The surface this binder covers is a patch where short strands meet loops, part greasy and part polar, with an acidic spot to one side. It belongs to the ricin B-type lectin domain of abrin-c, from the plant Abrus precatorius; the sequence shown may be only one domain of the protein. All structures and binding outcomes discussed here are computed, not measured.

Target sequence: TSPFVTSISGYSDLCMQAQGSNVWLADCDNNKKEQQWALYTDGSIRSVQNTNNCLTSKDHKQGSPIVLMACSNGWASQRWLFKNDGSIYNLHDDMVMDVKRSDPSLKEIILHPYHGKPNQIWLTL

Starting binder, a 91-residue minibinder: NELAKLSNKEIAAALRKAAKSGSDKDIQYAIDVLYAKIGRPPNEENTQRLAERFKKDPKKLEELVDVVKAAKDESKLVNGLVKEMRKILRQ

The two are predicted to dock like this:
């Protein structure tokens, strides 16, 4: 069964983009494979460019950067839930993906407690 | 996908028909055309949300017609449709 492939847009209508092991927001472009993400039933979000590259919370604390790392079975830092409130939630850390300081130019998406402001709200399409 | 081969004129016609009729069938066909054209697999949640919003506010379908009419090439058409669909889904 194929995973669900999608773009992930967020703050300021920018799209989540892979750049090596780094992840940040960039101008949306439907032609860029770097902006295409495969959503697997195990809760992992993987780069379409390399389906062994999983979005990962680097550690388990507030401010931890979200990066791409090799997918590993059972690794809680790689398990995400797209919630109805628009957040991308990590159950084990009880935190969400957050555009650092609401400033995409910092090129950091981090793990942060939920507050619901626009820098924590994401849309798949 | 045969819907992906539709011309801009045919896409606009499907969108206008859905806006005029407001029927579930015409709205679903318009959504199917949009997904086929942007090259994305349908998402059940987003499809339902698009259908609801098109039914409540048919002007959203006319805004998509404007995107189709303004597009100068296939790349701009696809990017414009995706951008407008995102706007509709975020409301």
């Amino acid at each position: 069964t194929s995973p669900f492939v999608t773009s992930i847009s967020g703050y300021s209508d920018l799209c989540m983009q892979a750049q090596g092991s780094n992840v940040w927001l960039a101008d949306c472009d439907n032609n860029k494979k770097e902006q295409q993400w495969a959503l697997y039933t195990d809760g992992s979000i993987r780069s379409v460019q390399n389906t062994n590259n999983c979005l990962t919370s680097k550690d388990h604390k507030q401010g931890s950067p979200i990066v791409l790392m090799a997918c590993s079975n059972g690794w809680a830092s790689q398990r995400w839930l797209f919630k109805n409130d628009g957040s991308i939630y990590n159950l084990h850390d009880d935190m969400v993906m957050d555009v650092k300081r609401s400033d995409p130019s910092l090129k950091e998406i981090i793990l942060h407690p939920y507050h619901g402001k626009p820098n924590q709200i994401w849309l798949t399409l | 996908n045969e819907l992906a081969k539709l011309s801009n004129k045919e896409i606009a016609a499907a969108l206008r028909k859905a806006a005029k009729s407001g029927s579930d069938k015409d709205i679903q066909y318009a959504i199917d055309v949009l997904y086929a054209k942007i090259g994305r697999p349908p998402n059940e949640e987003n499809t339902q949300r698009l259908a609801e919003r098109f039914k409540k506010d048919p002007k959203k379908l006319e805004e998509l017609v404007d995107v189709v009419k303004a597009a100068k090439d296939e790349s701009k058409l696809v990017n414009g449709l995706v951008k407008e669909m995102r706007k509709i889904l975020r409301q």

On the target, Phe4 to Ser7 and Leu123 to Leu125 supply strand surface, Cys28 to Asn31 form a loop, and Asp13 carries the negative charge. The binder meets them with its last helix (helix 5), helix 2, the start of helix 3 and the loop between those two. Each round starts from the parent, the best design so far, and only changes that beat it are carried forward.

## Round 1: Glu45 and Leu89

Problem: Take E45M in helix 3 plus L89N near the end of helix 5. What happens when a charged residue turns greasy and a greasy one turns polar?

Solution: A predicted loss, so the parent stays. In the parent, Leu89 rests on the target's Leu123 and Leu125, while Glu45 only grazes Asn84. The variant yields no reliable placement, so its new contacts cannot be read. Polar Asn89 probably suits two target leucines poorly, though the changes are not separated.

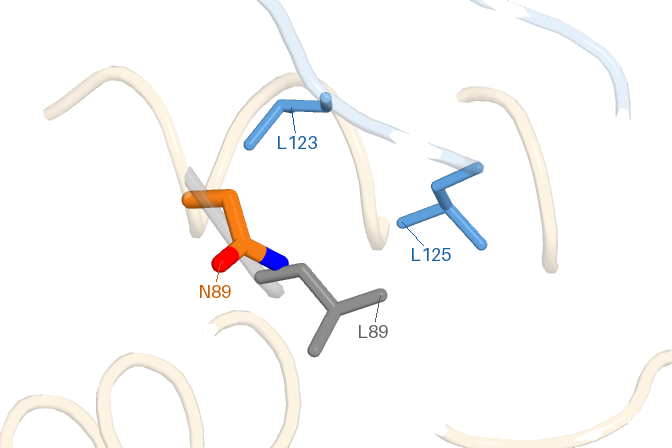
L89N with the old side chain in gray, the new one in orange, and the target's Leu123 and Leu125 in blue. These views use one predicted model apiece and draw its polar contacts as dashes; some don't hold up in repeat predictions, and the text doesn't count them.

## Round 2: Ile38, Asn46 and Arg86

Problem: Now I38M in helix 2, N46S in helix 3 and R86P in helix 5 go in together. Can the binder absorb all three?

Solution: It is predicted to weaken binding, and the parent stays. Arg86 had hydrogen-bonded to the target's Ser7 and lain against Cys28 and Leu123; Asn46 had held the backbone of Thr124; Ile38 made only light contact. None of this can be traced in the variant, whose pose is uncertain. Proline inside a helix is a likely culprit, since it tends to disrupt helices.

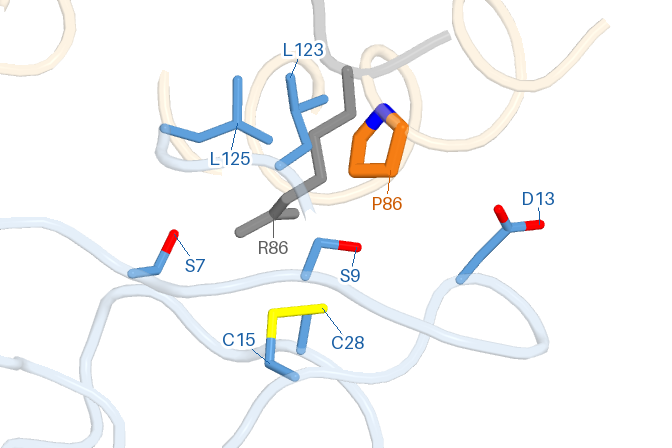
R86P beside the target's Ser7, Asp13, Cys28 and Leu123.

## Round 3: Asn43 and Val82

Problem: N43D adds a negative charge in the loop, and V82A trims a side chain in helix 5. Do such small changes matter?

Solution: The pair brings a large predicted gain and becomes the new parent. Asp43 now sits firmly against the target's Phe4, which Asn43 only brushed, and Ala82 keeps Val82's light touch on Asn30 and Leu125. Elsewhere, Arg86 trades its Ser7 bond for a salt bridge with the target's Asp13, Asn79 gains a hydrogen bond to Asp29, and Ile38's backbone gains one to Asn30. Arg40 loses its bond to Asn30. The new pairing of opposite charges may help, but neither change can be credited alone.

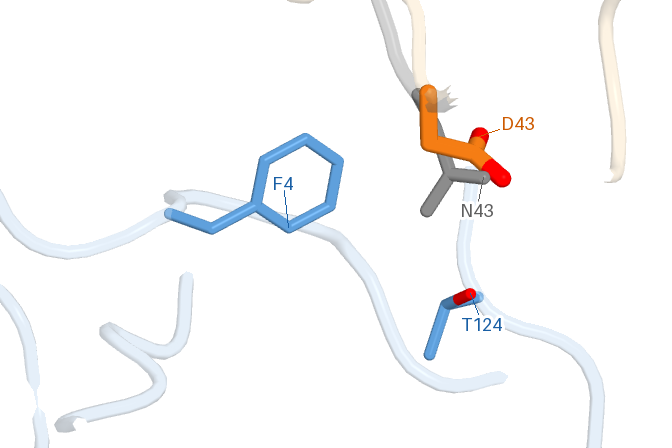
N43D facing the target's Phe4 and Thr124.

## Round 4: Tyr35, Arg40 and Asn79

Problem: Y35M in helix 2, R40N in the loop and N79K in helix 5 are combined. Would a lysine near the target's acidic Asp29 pay off?

Solution: Predicted affinity falls sharply. Lys79 does form a salt bridge with Asp29, but gives up Asn79's hydrogen bond to the backbone of Asn30. Asn40 swaps Arg40's bonds to Ser7 and the Leu125 backbone for bonds to Thr6 and the Ser7 backbone. Met35 stays on Leu125. So many contacts survive that they do not explain the size of the loss.

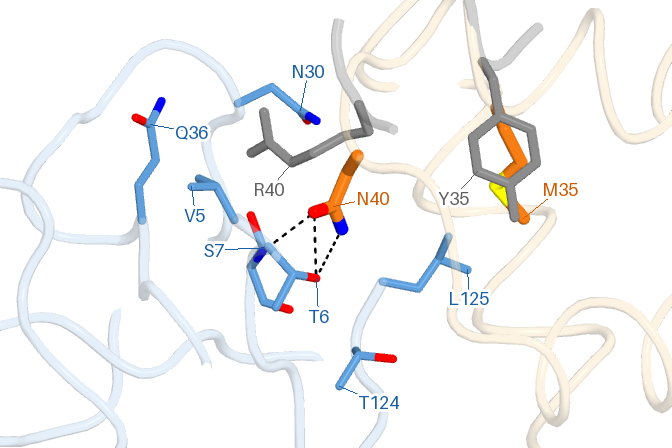
R40N and Y35M near the target's Thr6, Ser7 and Leu125.

## Round 5: Asn46, Lys83 and Arg90

Problem: N46L, K83L and R90F replace three polar residues, one in helix 3 and two in helix 5, with greasy ones. Does more grease mean more grip?

Solution: Far from it: the variant comes out well behind in the prediction. The parent's Arg90 bonds to the target's Ser9, pairs with Asp13 and covers Leu123, and Asn46 holds the Thr124 backbone. The variant has no dependable pose. Phenylalanine cannot offer Asp13 a positive charge, which may be part of the trouble.

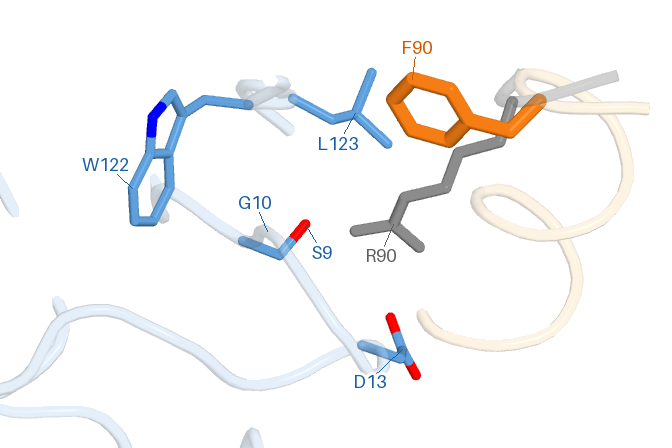
R90F, laid onto the earlier design's pose, near the target's Ser9, Asp13 and Leu123.

## Round 6: Asn8 and Arg40

Problem: N8D lies in helix 1, and R40T shortens the loop arginine. Is that long side chain needed?

Solution: The prediction hardly moves, and the parent stays. Position 8 has no steady contact with the target before or after. Thr40 loses the hydrogen bonds to Ser7 and to the Leu125 backbone, yet still rests on Leu125. That remaining contact may be enough here.

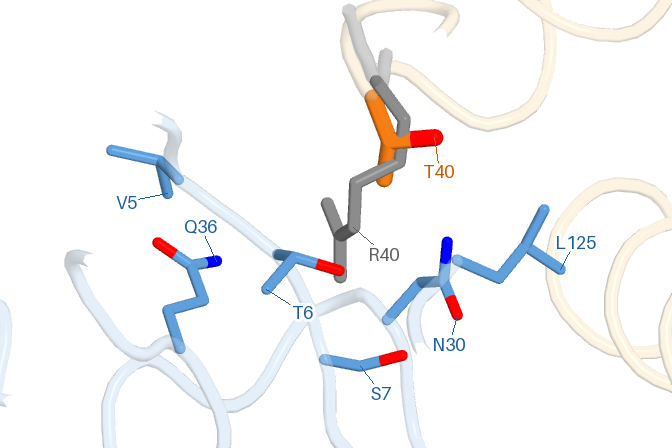
R40T beside the target's Ser7, Asn30 and Leu125.

## Round 7: Arg40, Arg86 and Arg90

Problem: R40N is joined by R86K and R90K in helix 5. Is a lysine as good as an arginine when the charge is the same?

Solution: A large predicted loss. Lys90 keeps its salt bridge with the target's Asp13 but drops the bond to Ser9. Lys86 loses both its Asp13 pairing and its contact with Cys28, while Asn40 still holds the Leu125 backbone. Positive charge alone seems not to replace arginine's broader, multi-bonding head.

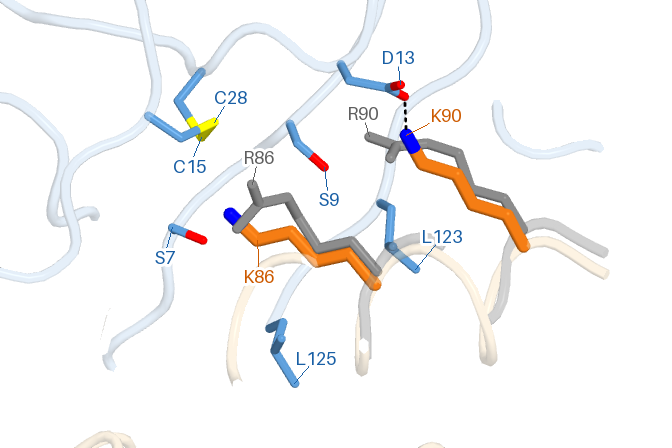
R86K and R90K around the target's Ser9, Asp13, Cys28 and Leu123.

## Round 8: Phe40 with the two lysines

Problem: The same R86K and R90K return, now with R40F. Could an aromatic ring in the loop make up for them?

Solution: This variant, too, falls far behind the parent in the prediction. Its placement is not trustworthy, so what Phe40 touches is unknown. What is given up is clear: Arg40's polar bonds to the target's Ser7 and Leu125 backbone, which phenylalanine's side chain cannot make.

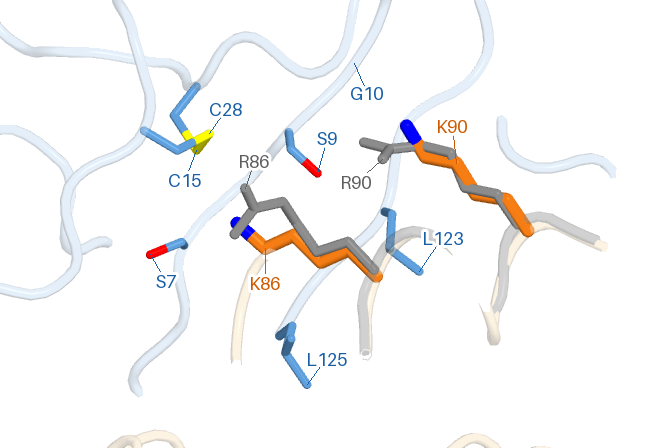
R86K and R90K, laid onto the earlier design's pose, near the target's Ser7, Ser9 and Leu123.

## Round 9: Arg40, Asp43 and Asn79

Problem: R40H and D43E alter the loop, and N79F puts a ring in helix 5. Which matters more here, shape or polarity?

Solution: Predicted affinity drops by a wide margin. In the parent, Asn79 hydrogen-bonds to the target's Asp29 and to the backbone of Asn30, and Asp43 lies on Phe4. The variant's arrangement stays unresolved. Phe79 cannot make those polar bonds, a plausible contributor among three.

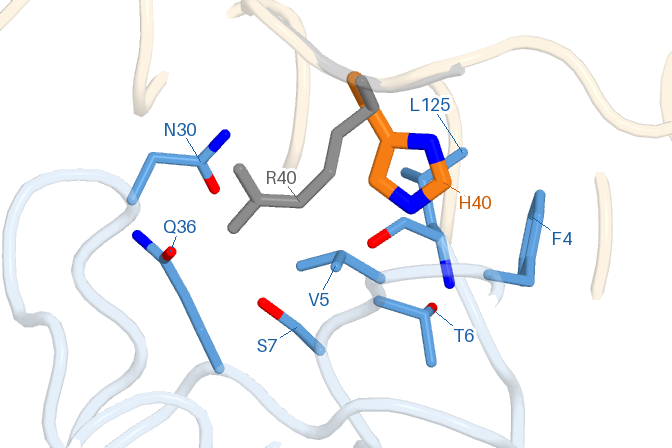
R40H, laid onto the earlier design's pose, near the target's Ser7, Asn30 and Leu125.

## Round 10: Ala82, Arg86 and Arg90

Problem: A82K, R86P and R90W all fall in helix 5. Can tryptophan's bulk stand in for arginine?

Solution: The prediction puts it far behind. Both parent arginines pair with the target's Asp13 and cover Leu123, and Ala82 lightly meets Asn30 and Leu125. No clear pose emerges for the variant. It removes both positive partners of Asp13, a likely cost, and proline may also disturb the helix.

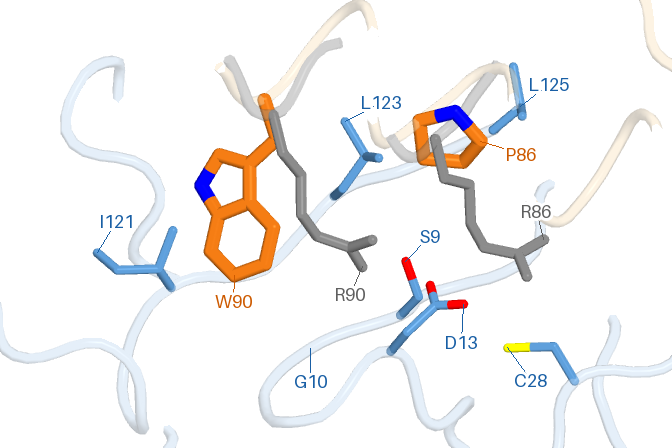
R90W and R86P, laid onto the earlier design's pose, near the target's Asp13, Cys28 and Leu123.

## Round 11: Tyr35, Asn79 and Arg90

Problem: Y35A shrinks a helix 2 residue, while N79F and R90Q alter helix 5. Is a polar but neutral residue enough at position 90?

Solution: Together they are predicted to weaken binding greatly. Tyr35 had covered the target's Leu125, Asn79 had bonded to Asp29 and the Asn30 backbone, and Arg90 had paired with Asp13. The model cannot place the variant with confidence. Glutamine has no charge to offer Asp13, which fits the loss without proving its source.

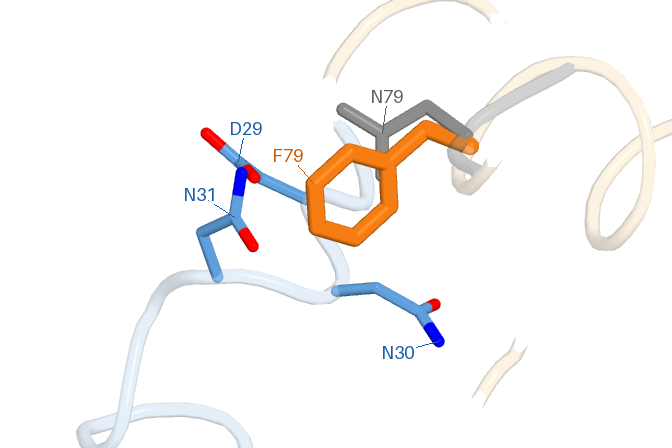
N79F, laid onto the earlier design's pose, near the target's Asp29, Asn30 and Asn31.

## Round 12: Ile38, Asn46 and Asn79

Problem: I38L is a subtle swap in helix 2; N46P and N79S change two asparagines. How much do these polar side chains carry?

Solution: A heavy predicted loss follows. Pro46 loses contact with the target's Thr124, and Ser79 keeps only a faint touch on Asn30, without the bond to Asp29. Leu38 stays on Leu125 but loses its backbone bond to Asn30, and Arg40 lets go of Ser7. The thinning of polar bonds is the likeliest reason.

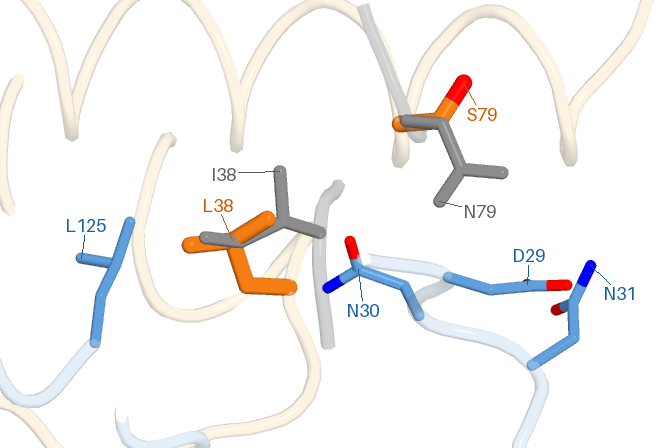
I38L and N79S near the target's Asp29, Asn30 and Leu125.

## Round 13: Pro41 and Leu89

Problem: P41I changes the loop, and L89D places a negative charge in helix 5. Will the target's leucine patch accept it?

Solution: The pair comes out far behind in the prediction. Pro41 had rested on the target's Phe4 and Leu89 on Leu123; the variant's own contacts are too uncertain to read. A charged aspartate is probably a poor partner for Leu123.

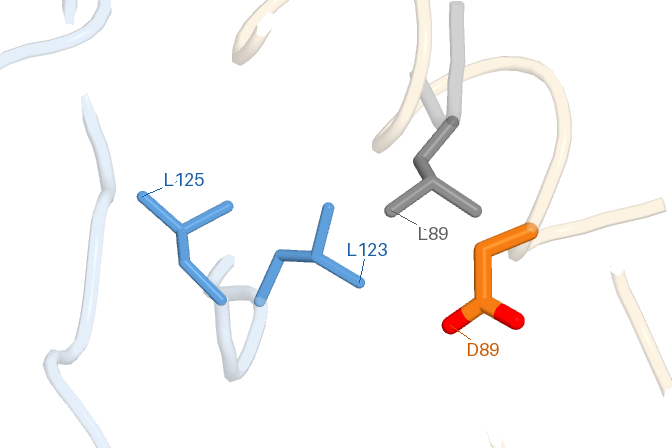
L89D facing the target's Leu123 and Leu125.

## Round 14: Ile38, Asp43 and Leu89

Problem: I38M, D43E and L89A are all mild by chemistry. Does mild mean harmless?

Solution: Not in this prediction, where affinity falls steeply. Glu43 remains on the target's Phe4 and Ala89 on Leu123; Met38 keeps its backbone bond to Asn30 but leaves Leu125. Smaller Ala89 presumably covers less greasy surface, yet the contacts only partly account for so large a drop.

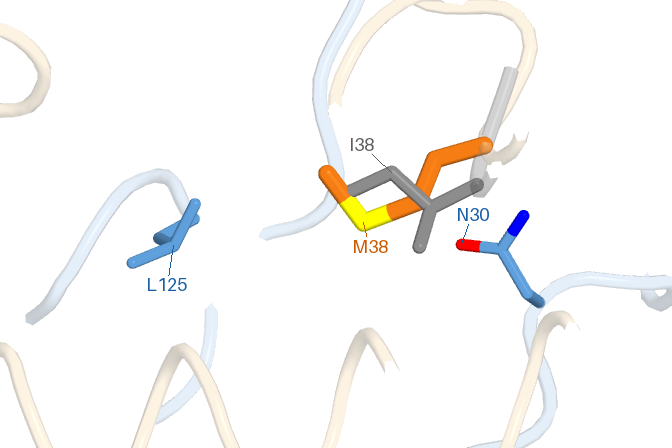
I38M beside the target's Asn30 and Leu125.

## Round 15: Arg86 and Leu89

Problem: R86L removes a charge and L89V trims a greasy side chain, both in helix 5. Could Leu86 make up the difference?

Solution: Binding is predicted to weaken by a large step. Arg86 had paired with the target's Asp13 and lain along Cys28, Leu123 and Leu125, with Leu89 also on Leu123. The variant gives no firm pose. Losing the charge opposite Asp13 is a reasonable suspect, though Val89 may share the blame.

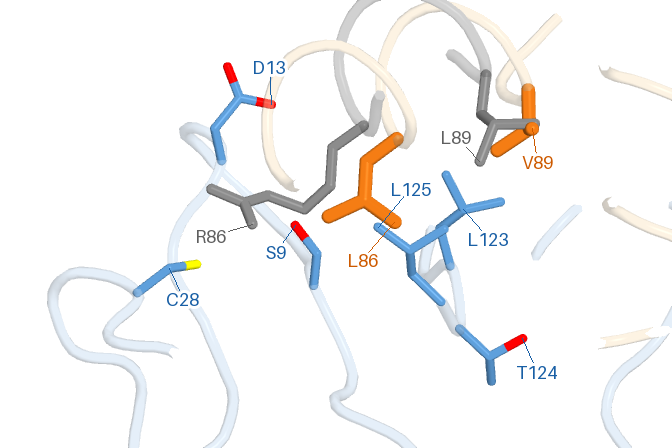
R86L and L89V near the target's Asp13, Cys28 and Leu123.

## Round 16: Asn79 and Arg90

Problem: N79Q lengthens an amide side chain, and R90E reverses a charge. What does the target's acidic spot make of glutamate?

Solution: Predicted affinity falls far below the parent's. Arg90's salt bridge with the target's Asp13 cannot form with glutamate, and like charges repel. The variant's pose is unclear, so whether Gln79 still reaches Asp29 is unknown.

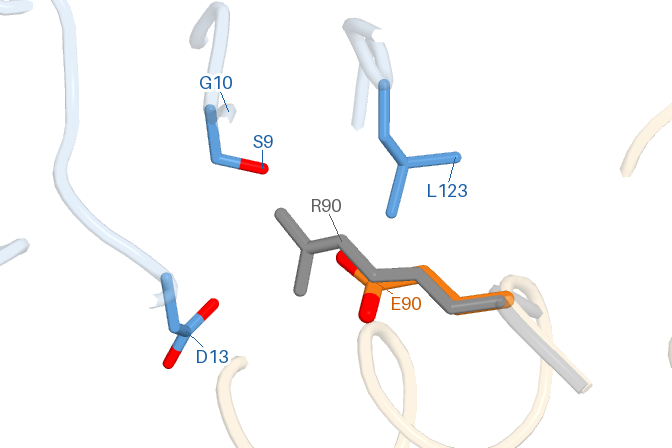
R90E, laid onto the earlier design's pose, near the target's Ser9, Asp13 and Leu123.

## Round 17: Arg40 and Arg90

Problem: R40Y brings an aromatic ring to the loop, and R90M keeps length but not charge. Can wider contact replace polar bonds?

Solution: The outcome is a large predicted loss. Tyr40 spreads over the target's Thr6, Ser7, Asn30, Gln36 and Leu125, but without Arg40's hydrogen bonds. Met90 stays on Leu123 and loses both Ser9 and Asp13. Extra surface apparently does not repay the lost polar and charged contacts.

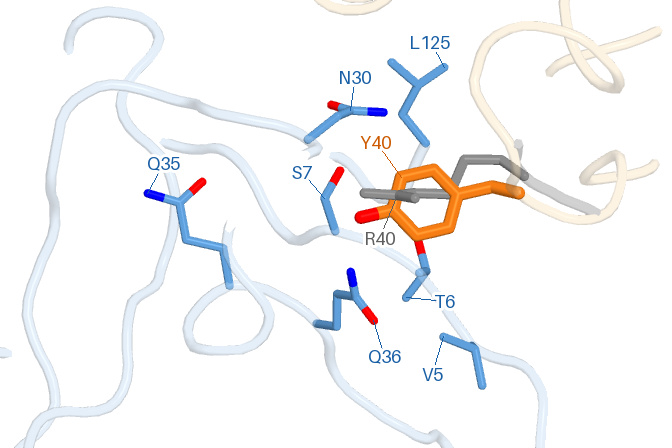
R40Y among the target's Thr6, Ser7, Gln36 and Leu125.

## Round 18: Pro41, Glu45 and Lys69

Problem: P41E in the loop, E45Q in helix 3 and K69E in helix 4 shift charge around the binder's edge. Does the interface notice?

Solution: The trio comes out plainly ahead in the prediction and becomes the new parent. Glu41 still lies on the target's Phe4, Gln45 gains a light touch on Asn84, and position 69 has no steady contact before or after. The contacts barely change, so they do not explain the gain, and no single change earns the credit.

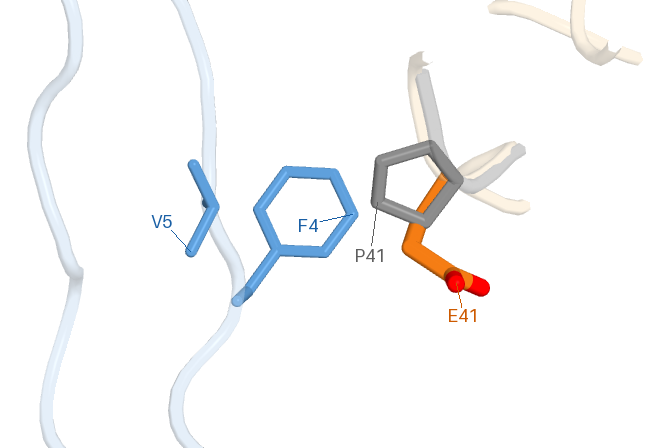
P41E beside the target's Phe4 and Val5.

## Round 19: Arg40 and Arg86

Problem: R40T, seen earlier with N8D, now comes with R86K. What does this pairing say about position 86?

Solution: It is predicted to weaken binding strongly, and the parent stays. Thr40 again keeps only Leu125. Lys86 loses the salt bridge with the target's Asp13 and the contact with Cys28, though it touches Ser9, Leu123 and Leu125. As R40T made little difference beside N8D, suspicion falls on R86K.

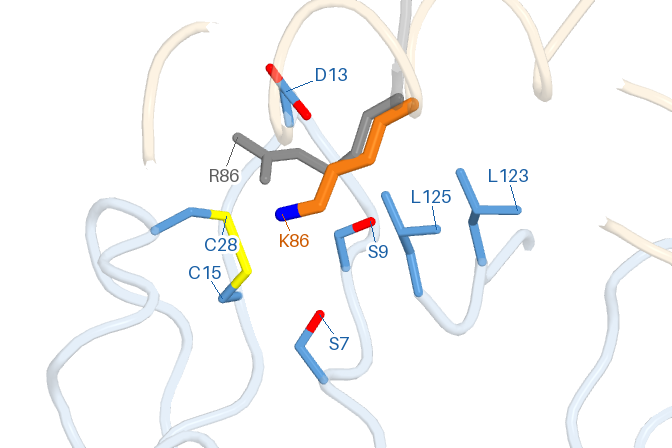
R86K near the target's Ser9, Asp13, Cys28 and Leu123.

## What this target wants from a binder

The best design overall is the parent from round 18, carrying N43D + V82A + P41E + E45Q + K69E, with a large predicted gain over the start.

Final design: NELAKLSNKEIAAALRKAAKSGSDKDIQYAIDVLYAKIGREPDEQNTQRLAERFKKDPKKLEELVDVVEAAKDESKLVNGLAKEMRKILRQ

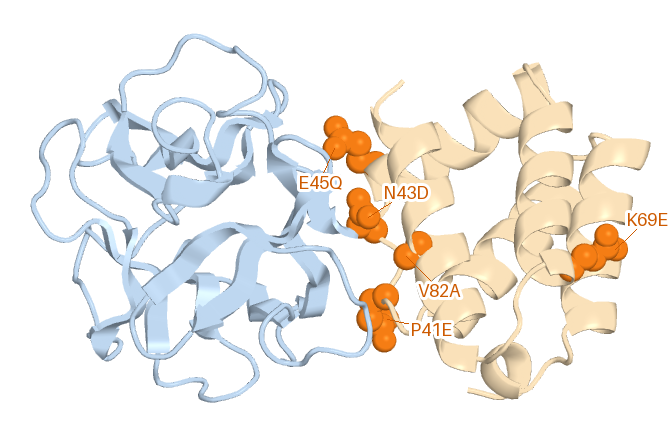
The whole final complex, with the target in pale blue, the binder in pale orange, and the side chains that differ from the start as orange spheres.

The predictions favor arginine at binder positions 86 and 90, where both pair with the target's Asp13 and cover Leu123. Every replacement tried at either position, lysine included, sits in a losing combination. Avoid acidic, neutral or purely greasy substitutes there.

Position 89 favors leucine against the target's Leu123: polar, charged and smaller greasy residues all appear only in losses. Tyr35 and Ile38 cover Leu125, and their replacements fare no better. Asn79 and Asn46 appear to want to stay asparagine, holding the loop at Asp29 and Asn30 and the backbone of Thr124.

The loop is more forgiving in places. Threonine at position 40 is tolerated in one pairing, while asparagine and aromatic residues there occur only in losses. Near the target's Phe4, the predictions favor aspartate at 43 and accept glutamate at 41.

These lessons keep their doubt, since every round mixes changes. Ser75, Val78 and Met85 also touch the target but are never varied, so their importance remains open.